# Nanobody design against an HTH LytTR-type domain

The target is an HTH LytTR-type domain-containing protein from Spirosomataceae, and the sequence may cover just one domain of it.

Target sequence: MKSMETIKLGGRMVAQPHDLIALKADMNYTTIIFRNGTRKIVATTLKKLEQRLEPFGFYRTHKNAMVNVDDVKGLVRRGNCVSVTLKNKQQFEVSRRRLEALEVLLQK

Starting nanobody (VHH): QVQLQESGGGLVQAGGSLRLSCVASGRPLSLYFDVWFRQAPGKERKFVAAIDRGDTQYAESVKGRFTISRDNAKNTVHLQMNSLKPEDTAVYYCHSESLYTIDSYWGKGTQVTVSS

The two are predicted to dock like this:
Amino acid sequence: MKSMETIKLGGRMVAQPHDLIALKADMNYTTIIFRNGTRKIVATTLKKLEQRLEPFGFYRTHKNAMVNVDDVKGLVRRGNCVSVTLKNKQQFEVSRRRLEALEVLLQK
Amino acid sequence: QVQLQESGGGLVQAGGSLRLSCVASGRPLSLYFDVWFRQAPGKERKFVAAIDRGDTQYAESVKGRFTISRDNAKNTVHLQMNSLKPEDTAVYYCHSESLYTIDSYWGKGTQVTVSS
């Protein structure tokens, strides 16, 4: 028997937090990026999803992005912007205010 | 640089059909997640439909009436709109998100007006 935690993503969509790799805000909508590479869009705000996902190792890197810390490969500087690079090669913005705490999290 | 140009809007009577197109320049669409949004006057922009390669998603208000598709050879995303209702009246915007970077793009929009 396997204990599986699920969270609500929006509408009737639910998921295990492990199945998600990143989330991106898109105006009033959030794009959910799954580990299997698929993307879904939901009307649930990134702020609400942060509350549900933060206990499961997700970190809000920017007003418009949140990532699963277990999937971060590293940081990359791109002009004046810093981004995380995930293990699937995707990149997401890290705001200056959020960078220091993220660096501490990644040093483990 | 990626630019998006919508076309195909216009005036149509309720029950009619329109086909919107969004032509992307600068990069192949196969590297992007594509979305249609719409915005009625004085209202927030709302999700209509999305396509991730062959996988599609629709807002409940348009399911069964609208179909999103892609023509990768022409770098074009389409929105086939059938059984149109006055409440579908809006400016329709094409939106593309890179699958591999933080980049995303918006078109300028095309007006759809559905008369009763």

The site is mostly β-strand, including target Lys24, Asp26, Tyr29, Thr31, the stretch from Gly37 to Ile41, Lys89 and Gln90. Loops contribute Met27, Asn28 and Asn36. Numbering is sequential along each chain and follows no antibody scheme.

All structures and binding outcomes here are computed predictions, not measurements. Mutated residues always belong to the binder.

## 1. Ala50Phe + Asp52Tyr + Tyr100Trp

Under Ala50Phe + Asp52Tyr + Tyr100Trp, predicted affinity drops sharply from that of the starting design, which is kept. The original residues only graze the target: Ala50 in CDR2 at Ile41, Asp52 along Gly37 to Arg39, and Tyr100 in CDR3 along Lys89 to Gln91. The variant cannot be placed with confidence. Each replacement is a larger aromatic, so crowding is plausible, but no single one can be blamed.

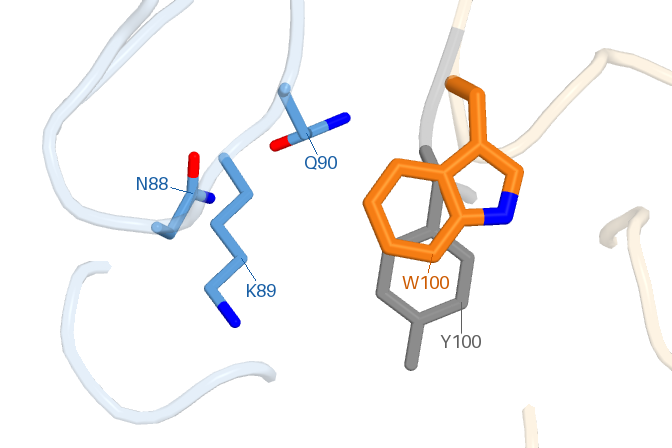
Tyr100Trp beside target Asn88, Lys89 and Gln90, with the old side chain in gray, the new one in orange and target residues in blue. These views use one predicted model apiece and draw its polar contacts as dashes; the text counts only contacts that most of the models share.

## 2. Arg53Val + Ile102Leu

The likely effect of Arg53Val + Ile102Leu is that binding gets neither stronger nor weaker, so neither is kept. In CDR2, Arg53 hydrogen-bonds to the backbone of target Gly37, while valine makes no lasting contact. In CDR3, Ile102 rests on target Phe92 and Glu93, and leucine on His62, Ala65 and Phe92. The arginine's bond looks dispensable, though the two changes could offset each other.

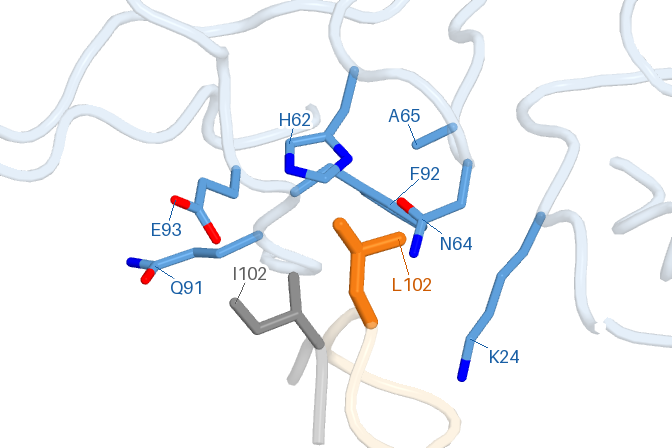
Ile102Leu among target residues including His62, Ala65, Phe92 and Glu93.

## 3. Ser30Asn + Leu99Thr + Tyr100Leu

Grafting Ser30Asn + Leu99Thr + Tyr100Leu onto the best design so far improves its predicted grip, and all three carry forward. Position 30 in CDR1 stays clear of the target. In CDR3, Thr99 does what leucine did, lying against target Arg39 and making backbone hydrogen bonds to Arg39 and Gln90.

Where Tyr100 only brushed the surface, Leu100 forms a backbone-to-backbone hydrogen bond with target Gln91. Smaller side chains may let the loop settle closer, although no mutation is isolated.

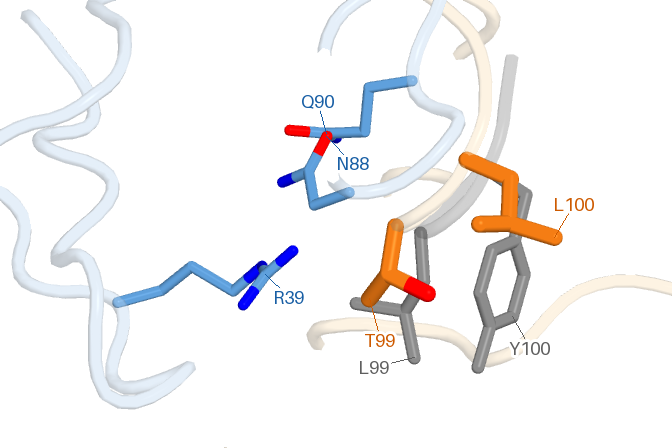
Leu99Thr + Tyr100Leu with target Arg39, Asn88 and Gln90.

## 4. Phe33Asn + Ser98Asn

Relative to the best design so far, Phe33Asn + Ser98Asn probably binds far worse and is dropped. Phe33 in CDR1 covers target Thr31, Arg39 and Ile41, and Ser98 in CDR3 makes a backbone hydrogen bond to target Lys24. No reliable pose emerges for the variant. A small polar amide is a poor substitute for a ring lying across nonpolar atoms, but Asn98 may also contribute.

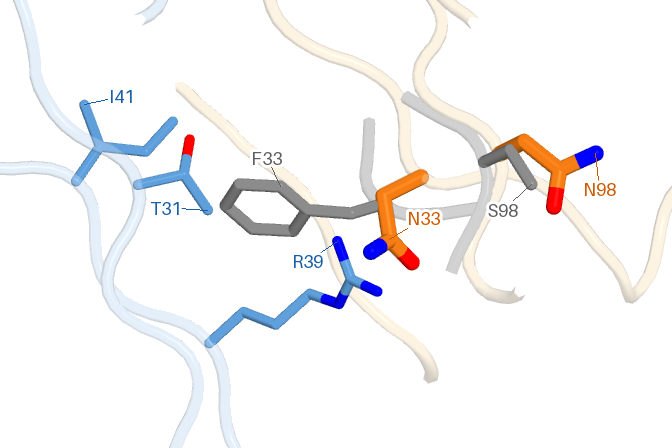
Phe33Asn + Ser98Asn with target Thr31, Arg39 and Ile41.

## 5. Leu31Asp

Under Leu31Asp, predicted binding is essentially unaffected, and leucine stays. Neither residue at this CDR1 position makes sustained contact with the target, which probably explains why a switch from hydrophobic to charged matters so little.

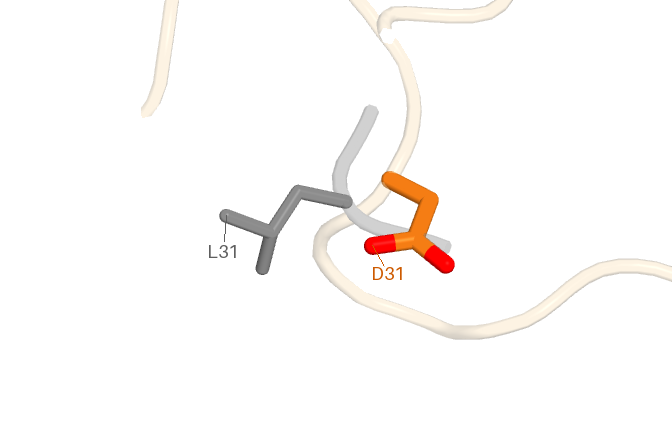
Leu31Asp, with no target residue close enough to be drawn.

## 6. Thr101Tyr

Once Thr101Tyr is in the sequence, affinity is expected to be much lower, so threonine stays. Thr101 in CDR3 makes a backbone hydrogen bond to target Lys24, and the variant has no dependable placement. Tyrosine has the same backbone groups, so the inference is that its ring does not fit or that it reshapes the loop.

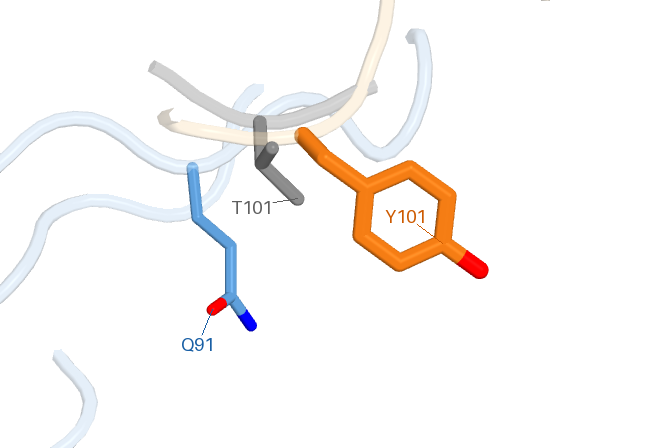
Thr101Tyr laid onto the earlier design's pose, beside target Gln91.

## 7. Phe33Ile + Arg53Gly + Gln57Met

Under Phe33Ile + Arg53Gly + Gln57Met, computed affinity falls steeply, and the set is discarded. Besides the Phe33 ring, it removes Arg53, which bonds to the backbone of target Gly37 but sits near the like-charged Arg39. It also replaces Gln57 in CDR2, which rests on target Ile41 and hydrogen-bonds to its backbone.

The variant's position is uncertain. Isoleucine lacks the ring's flat face and methionine lacks glutamine's amide, making both likelier causes than the loss of Arg53, which trial 2 tolerates.

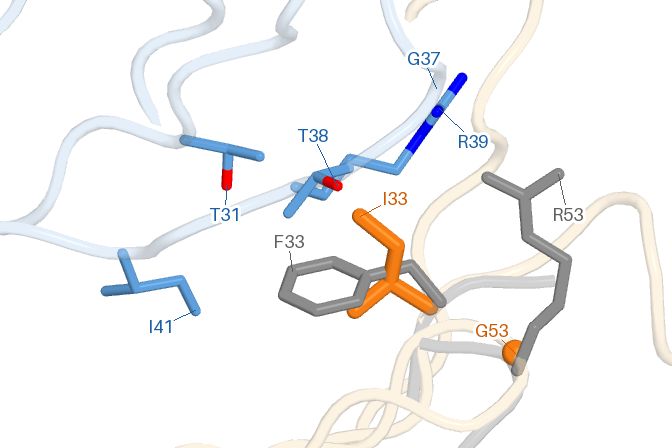
Phe33Ile + Arg53Gly laid onto the earlier design's pose, with target Thr31, Gly37, Thr38, Arg39 and Ile41.

## 8. Arg53Lys

The likely effect of Arg53Lys is that binding stays about the same, and arginine is retained. Lysine loses the hydrogen bond to target Gly37 and no longer sits close to target Arg39. Either the bond is worth little, or relief from charge repulsion compensates for it.

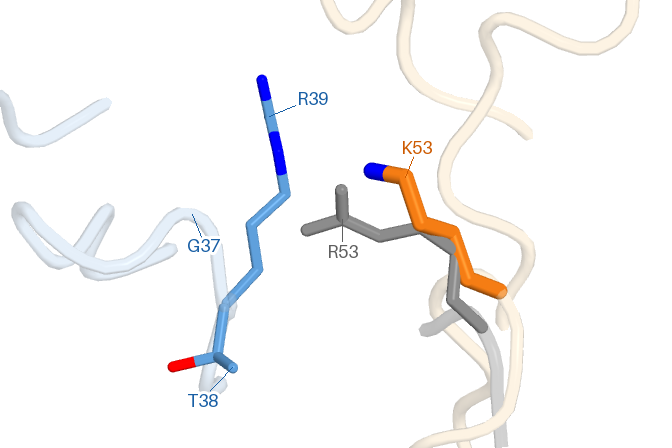
Arg53Lys beside target Gly37, Thr38 and Arg39.

## 9. Leu31Asp + Arg53Ser + Asp103Glu

Grafting Leu31Asp + Arg53Ser + Asp103Glu onto the best design so far leaves its predicted grip about unchanged, and none is kept. Position 31 remains off the interface, Ser53 gives up the bond to target Gly37, and Glu103 in CDR3 loses aspartate's slight touch on target Lys24. All three positions appear peripheral.

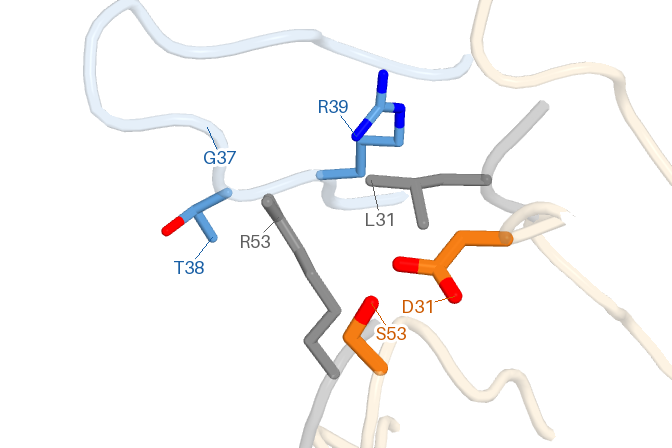
Arg53Ser + Leu31Asp with target Gly37, Thr38 and Arg39.

## 10. Phe33Gly

Relative to the best design so far, Phe33Gly probably binds worse, so phenylalanine stays. Glycine leaves no side chain to cover target Thr31, Arg39 and Ile41, and the complex cannot be modelled confidently. This single mutation supports a real role for the ring. The contacts do not explain why the loss is milder than in trials 4 and 7, though those carry other mutations too.

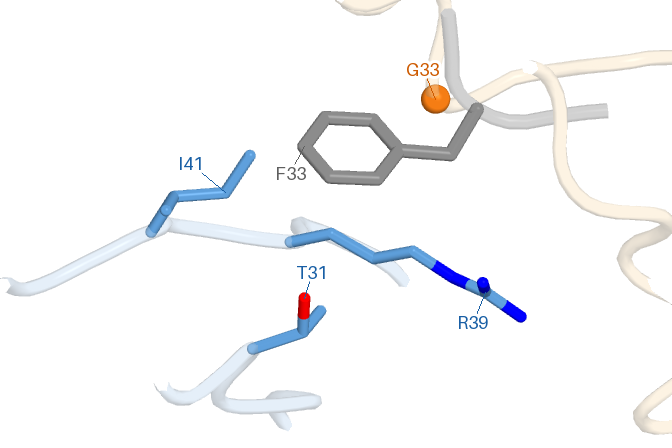
Phe33Gly opposite target Thr31, Arg39 and Ile41.

## 11. Asp52Val

Under Asp52Val, predicted binding is better, and valine carries forward. In the preceding design, Asp52 leans on target Arg39 and hydrogen-bonds to its backbone. Valine gives up that bond and nestles against target Thr38 and Arg39. A compact nonpolar group may suit this spot because it avoids the cost of stripping water from a carboxylate.

Other contacts shift too. Binder Arg53 settles on target Gly37, Asp55 hydrogen-bonds to target Thr38, and Glu97 trades its hydrogen bond to target Thr31 for a salt bridge with Arg39. Binder Thr101 loses its backbone bond to target Lys24, which suggests that this bond alone does not explain trial 6.

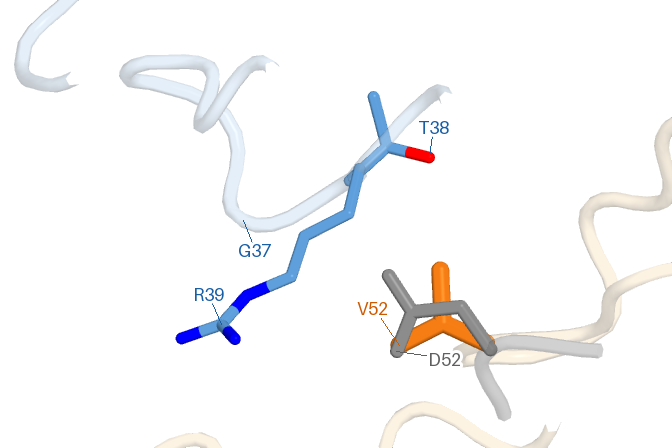
Asp52Val beside target Gly37, Thr38 and Arg39.

## 12. Val52His + Gln57Glu

Once Val52His + Gln57Glu is in the sequence, predicted affinity is far lower, and both are rejected. Val52 sits against target Thr38 and Arg39, while Gln57 lies on target Lys40 and Ile41 and bonds to the Ile41 backbone. No convincing pose remains. Histidine may be too bulky, as tyrosine may be in trial 1. Glutamate could pair with Lys40 but loses the amide's ability to donate a hydrogen bond. Either change could be responsible.

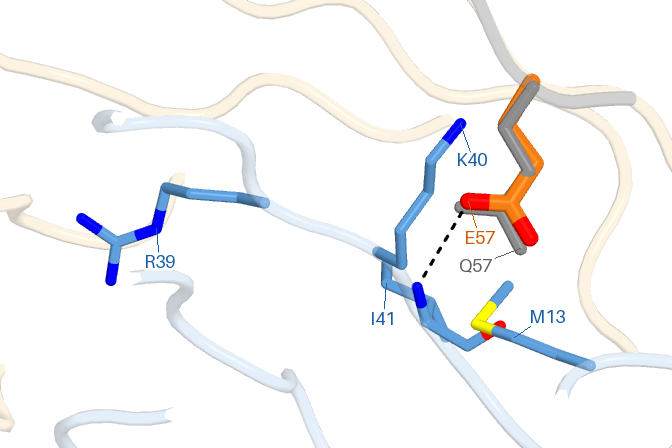
Gln57Glu with target Met13, Arg39, Lys40 and Ile41.

## 13. Phe33Ile + Asp55Asn + Thr56Ile

Under Phe33Ile + Asp55Asn + Thr56Ile, modelled affinity goes down sharply, and the set is not kept. In CDR2, Asp55 hydrogen-bonds to target Thr38 and forms a salt bridge with Lys40, which Thr56 only skims. The variant has no trustworthy pose. Asparagine cannot form that salt bridge, but the Phe33 ring is gone as well, so the causes cannot be separated.

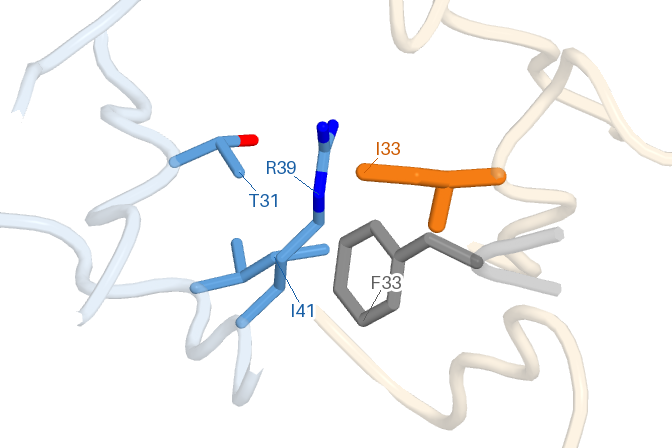
Phe33Ile opposite target Thr31, Arg39 and Ile41.

## 14. Arg53Lys + Asp55Tyr

The likely effect of Arg53Lys + Asp55Tyr is that binding gets much weaker, so both are dropped. Lys53 only grazes target Gly37, where arginine rests against it. Tyr55 lies on target Thr38 but loses aspartate's hydrogen bond there and its salt bridge to target Lys40. Arg53Lys is neutral in trial 8, albeit in an earlier design, so the missing carboxylate is the likelier cause.

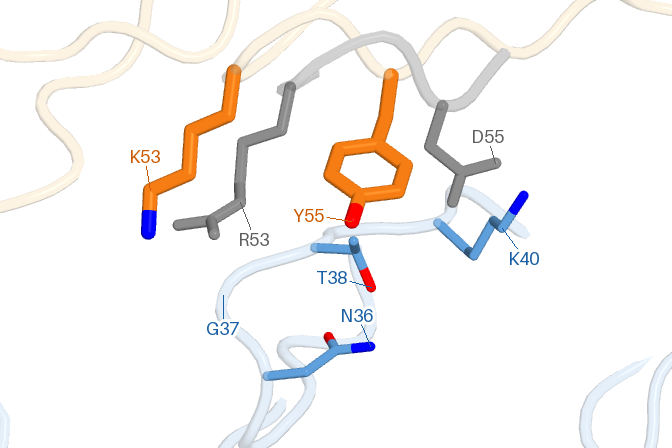
Asp55Tyr + Arg53Lys with target Asn36, Gly37, Thr38 and Lys40.

## 15. His95Leu + Glu97Gly + Leu100Met

Grafting His95Leu + Glu97Gly + Leu100Met onto the best design so far greatly loosens its predicted grip, and these CDR3 mutations are discarded. His95 lightly touches target Asp26, and Leu100 now only brushes target Lys89 and Gln90. Glu97 forms a salt bridge with target Arg39, despite lying near the like-charged Asp26. The variant cannot be positioned reliably. Glycine removes that bridge and may make the loop floppier, a plausible but unisolated cause.

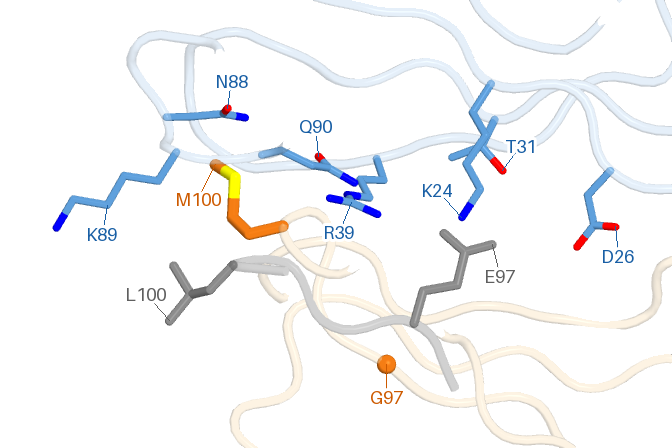
Leu100Met + Glu97Gly laid onto the earlier design's pose, with target residues including Lys24, Asp26, Arg39, Lys89 and Gln90.

## 16. Asp55His + Gln57Trp

Relative to the best design so far, Asp55His + Gln57Trp probably binds much worse and is not kept. It replaces the carboxylate that engages target Thr38 and Lys40, along with the glutamine bonded to the target Ile41 backbone. No clear binding mode results. Rings may fit poorly along this strand, though their separate effects are unknown.

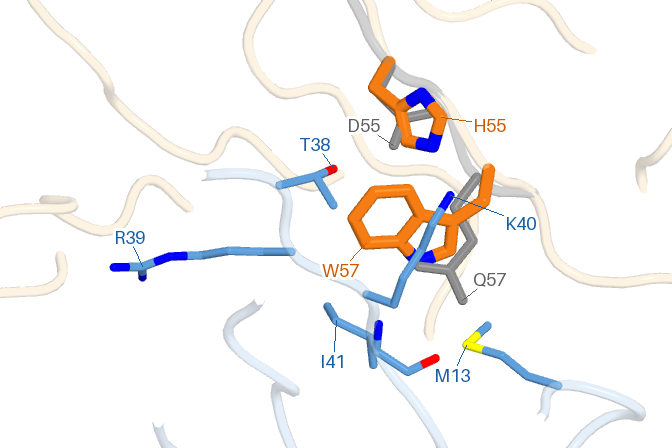
Gln57Trp + Asp55His laid onto the earlier design's pose, with target Met13, Thr38, Arg39, Lys40 and Ile41.

## 17. Ile102Gly + Ser104Leu

Under Ile102Gly + Ser104Leu, predicted binding is better, and both CDR3 mutations are kept. Ile102 rests on target Gln91 by this stage, whereas Gly102 makes a backbone hydrogen bond to target Lys24. Ser104 has no regular contact, and Leu104 lightly touches target Lys24 and Asp26.

Elsewhere, binder His95 now lies against target Asp26, Glu97 is no longer close to that negative charge, and Arg53 bonds to the backbone of target Asn36. Glycine's flexibility may let the loop reseat, but the credit belongs to the pair.

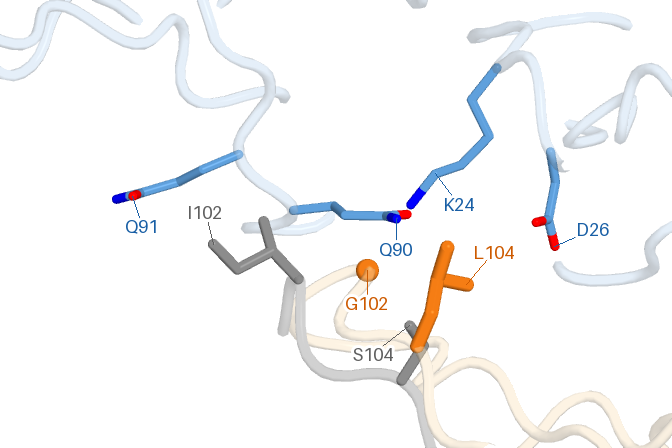
Ile102Gly + Ser104Leu with target Lys24, Asp26, Gln90 and Gln91.

## The resulting design

The best design overall carries Ser30Asn + Asp52Val + Leu99Thr + Tyr100Leu + Ile102Gly + Ser104Leu. It is predicted to bind far better than the start, with moderate confidence in the modelled interface.

Final sequence: QVQLQESGGGLVQAGGSLRLSCVASGRPLNLYFDVWFRQAPGKERKFVAAIVRGDTQYAESVKGRFTISRDNAKNTVHLQMNSLKPEDTAVYYCHSESTLTGDLYWGKGTQVTVSS

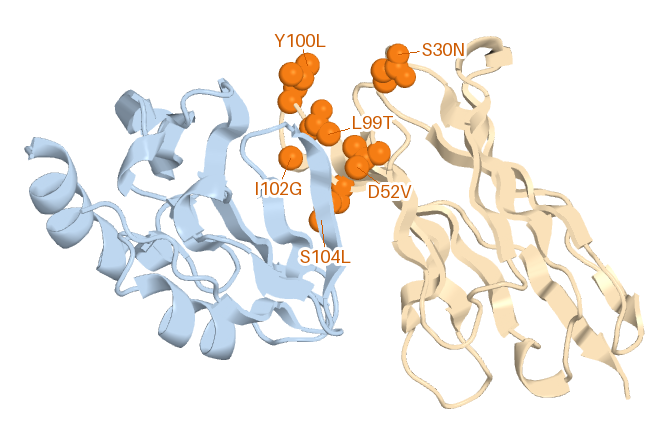
The whole final complex, with the target in pale blue, the binder in pale orange and side chains that differ from the start as orange spheres.

## What this target wants

The predictions favor a binder built around target Arg39 and its strand. That arginine is met by an aromatic Phe33, a compact nonpolar Val52, an acidic Glu97 and the backbone and side chain of Thr99. Along the same strand, they favor an acidic Asp55 near target Thr38 and Lys40, and the Gln57 amide at target Ile41. Support for Phe33 and Val52 comes from single mutations, while that for the others comes from combinations.

In CDR3, the favored arrangement has leucine at 100, a small residue at 101, and Gly102 together with Leu104. Binder Glu97 and the Gly102 backbone then engage target Lys24, and His95 meets target Asp26. Framework residues Phe37, Glu44, Arg45, Phe47 and Trp106 contact target Met27 to Tyr29 in both the starting and final models, but are untested.

Positions 31 and 103 appear tolerant, as does 53 in the designs before Val52. The predictions argue against removing the Phe33 ring or placing tyrosine at 101. Less directly, they also disfavor rings at 52, 55 or 57, and the loss of either the Gln57 amide or the negative charges at 55 and 97.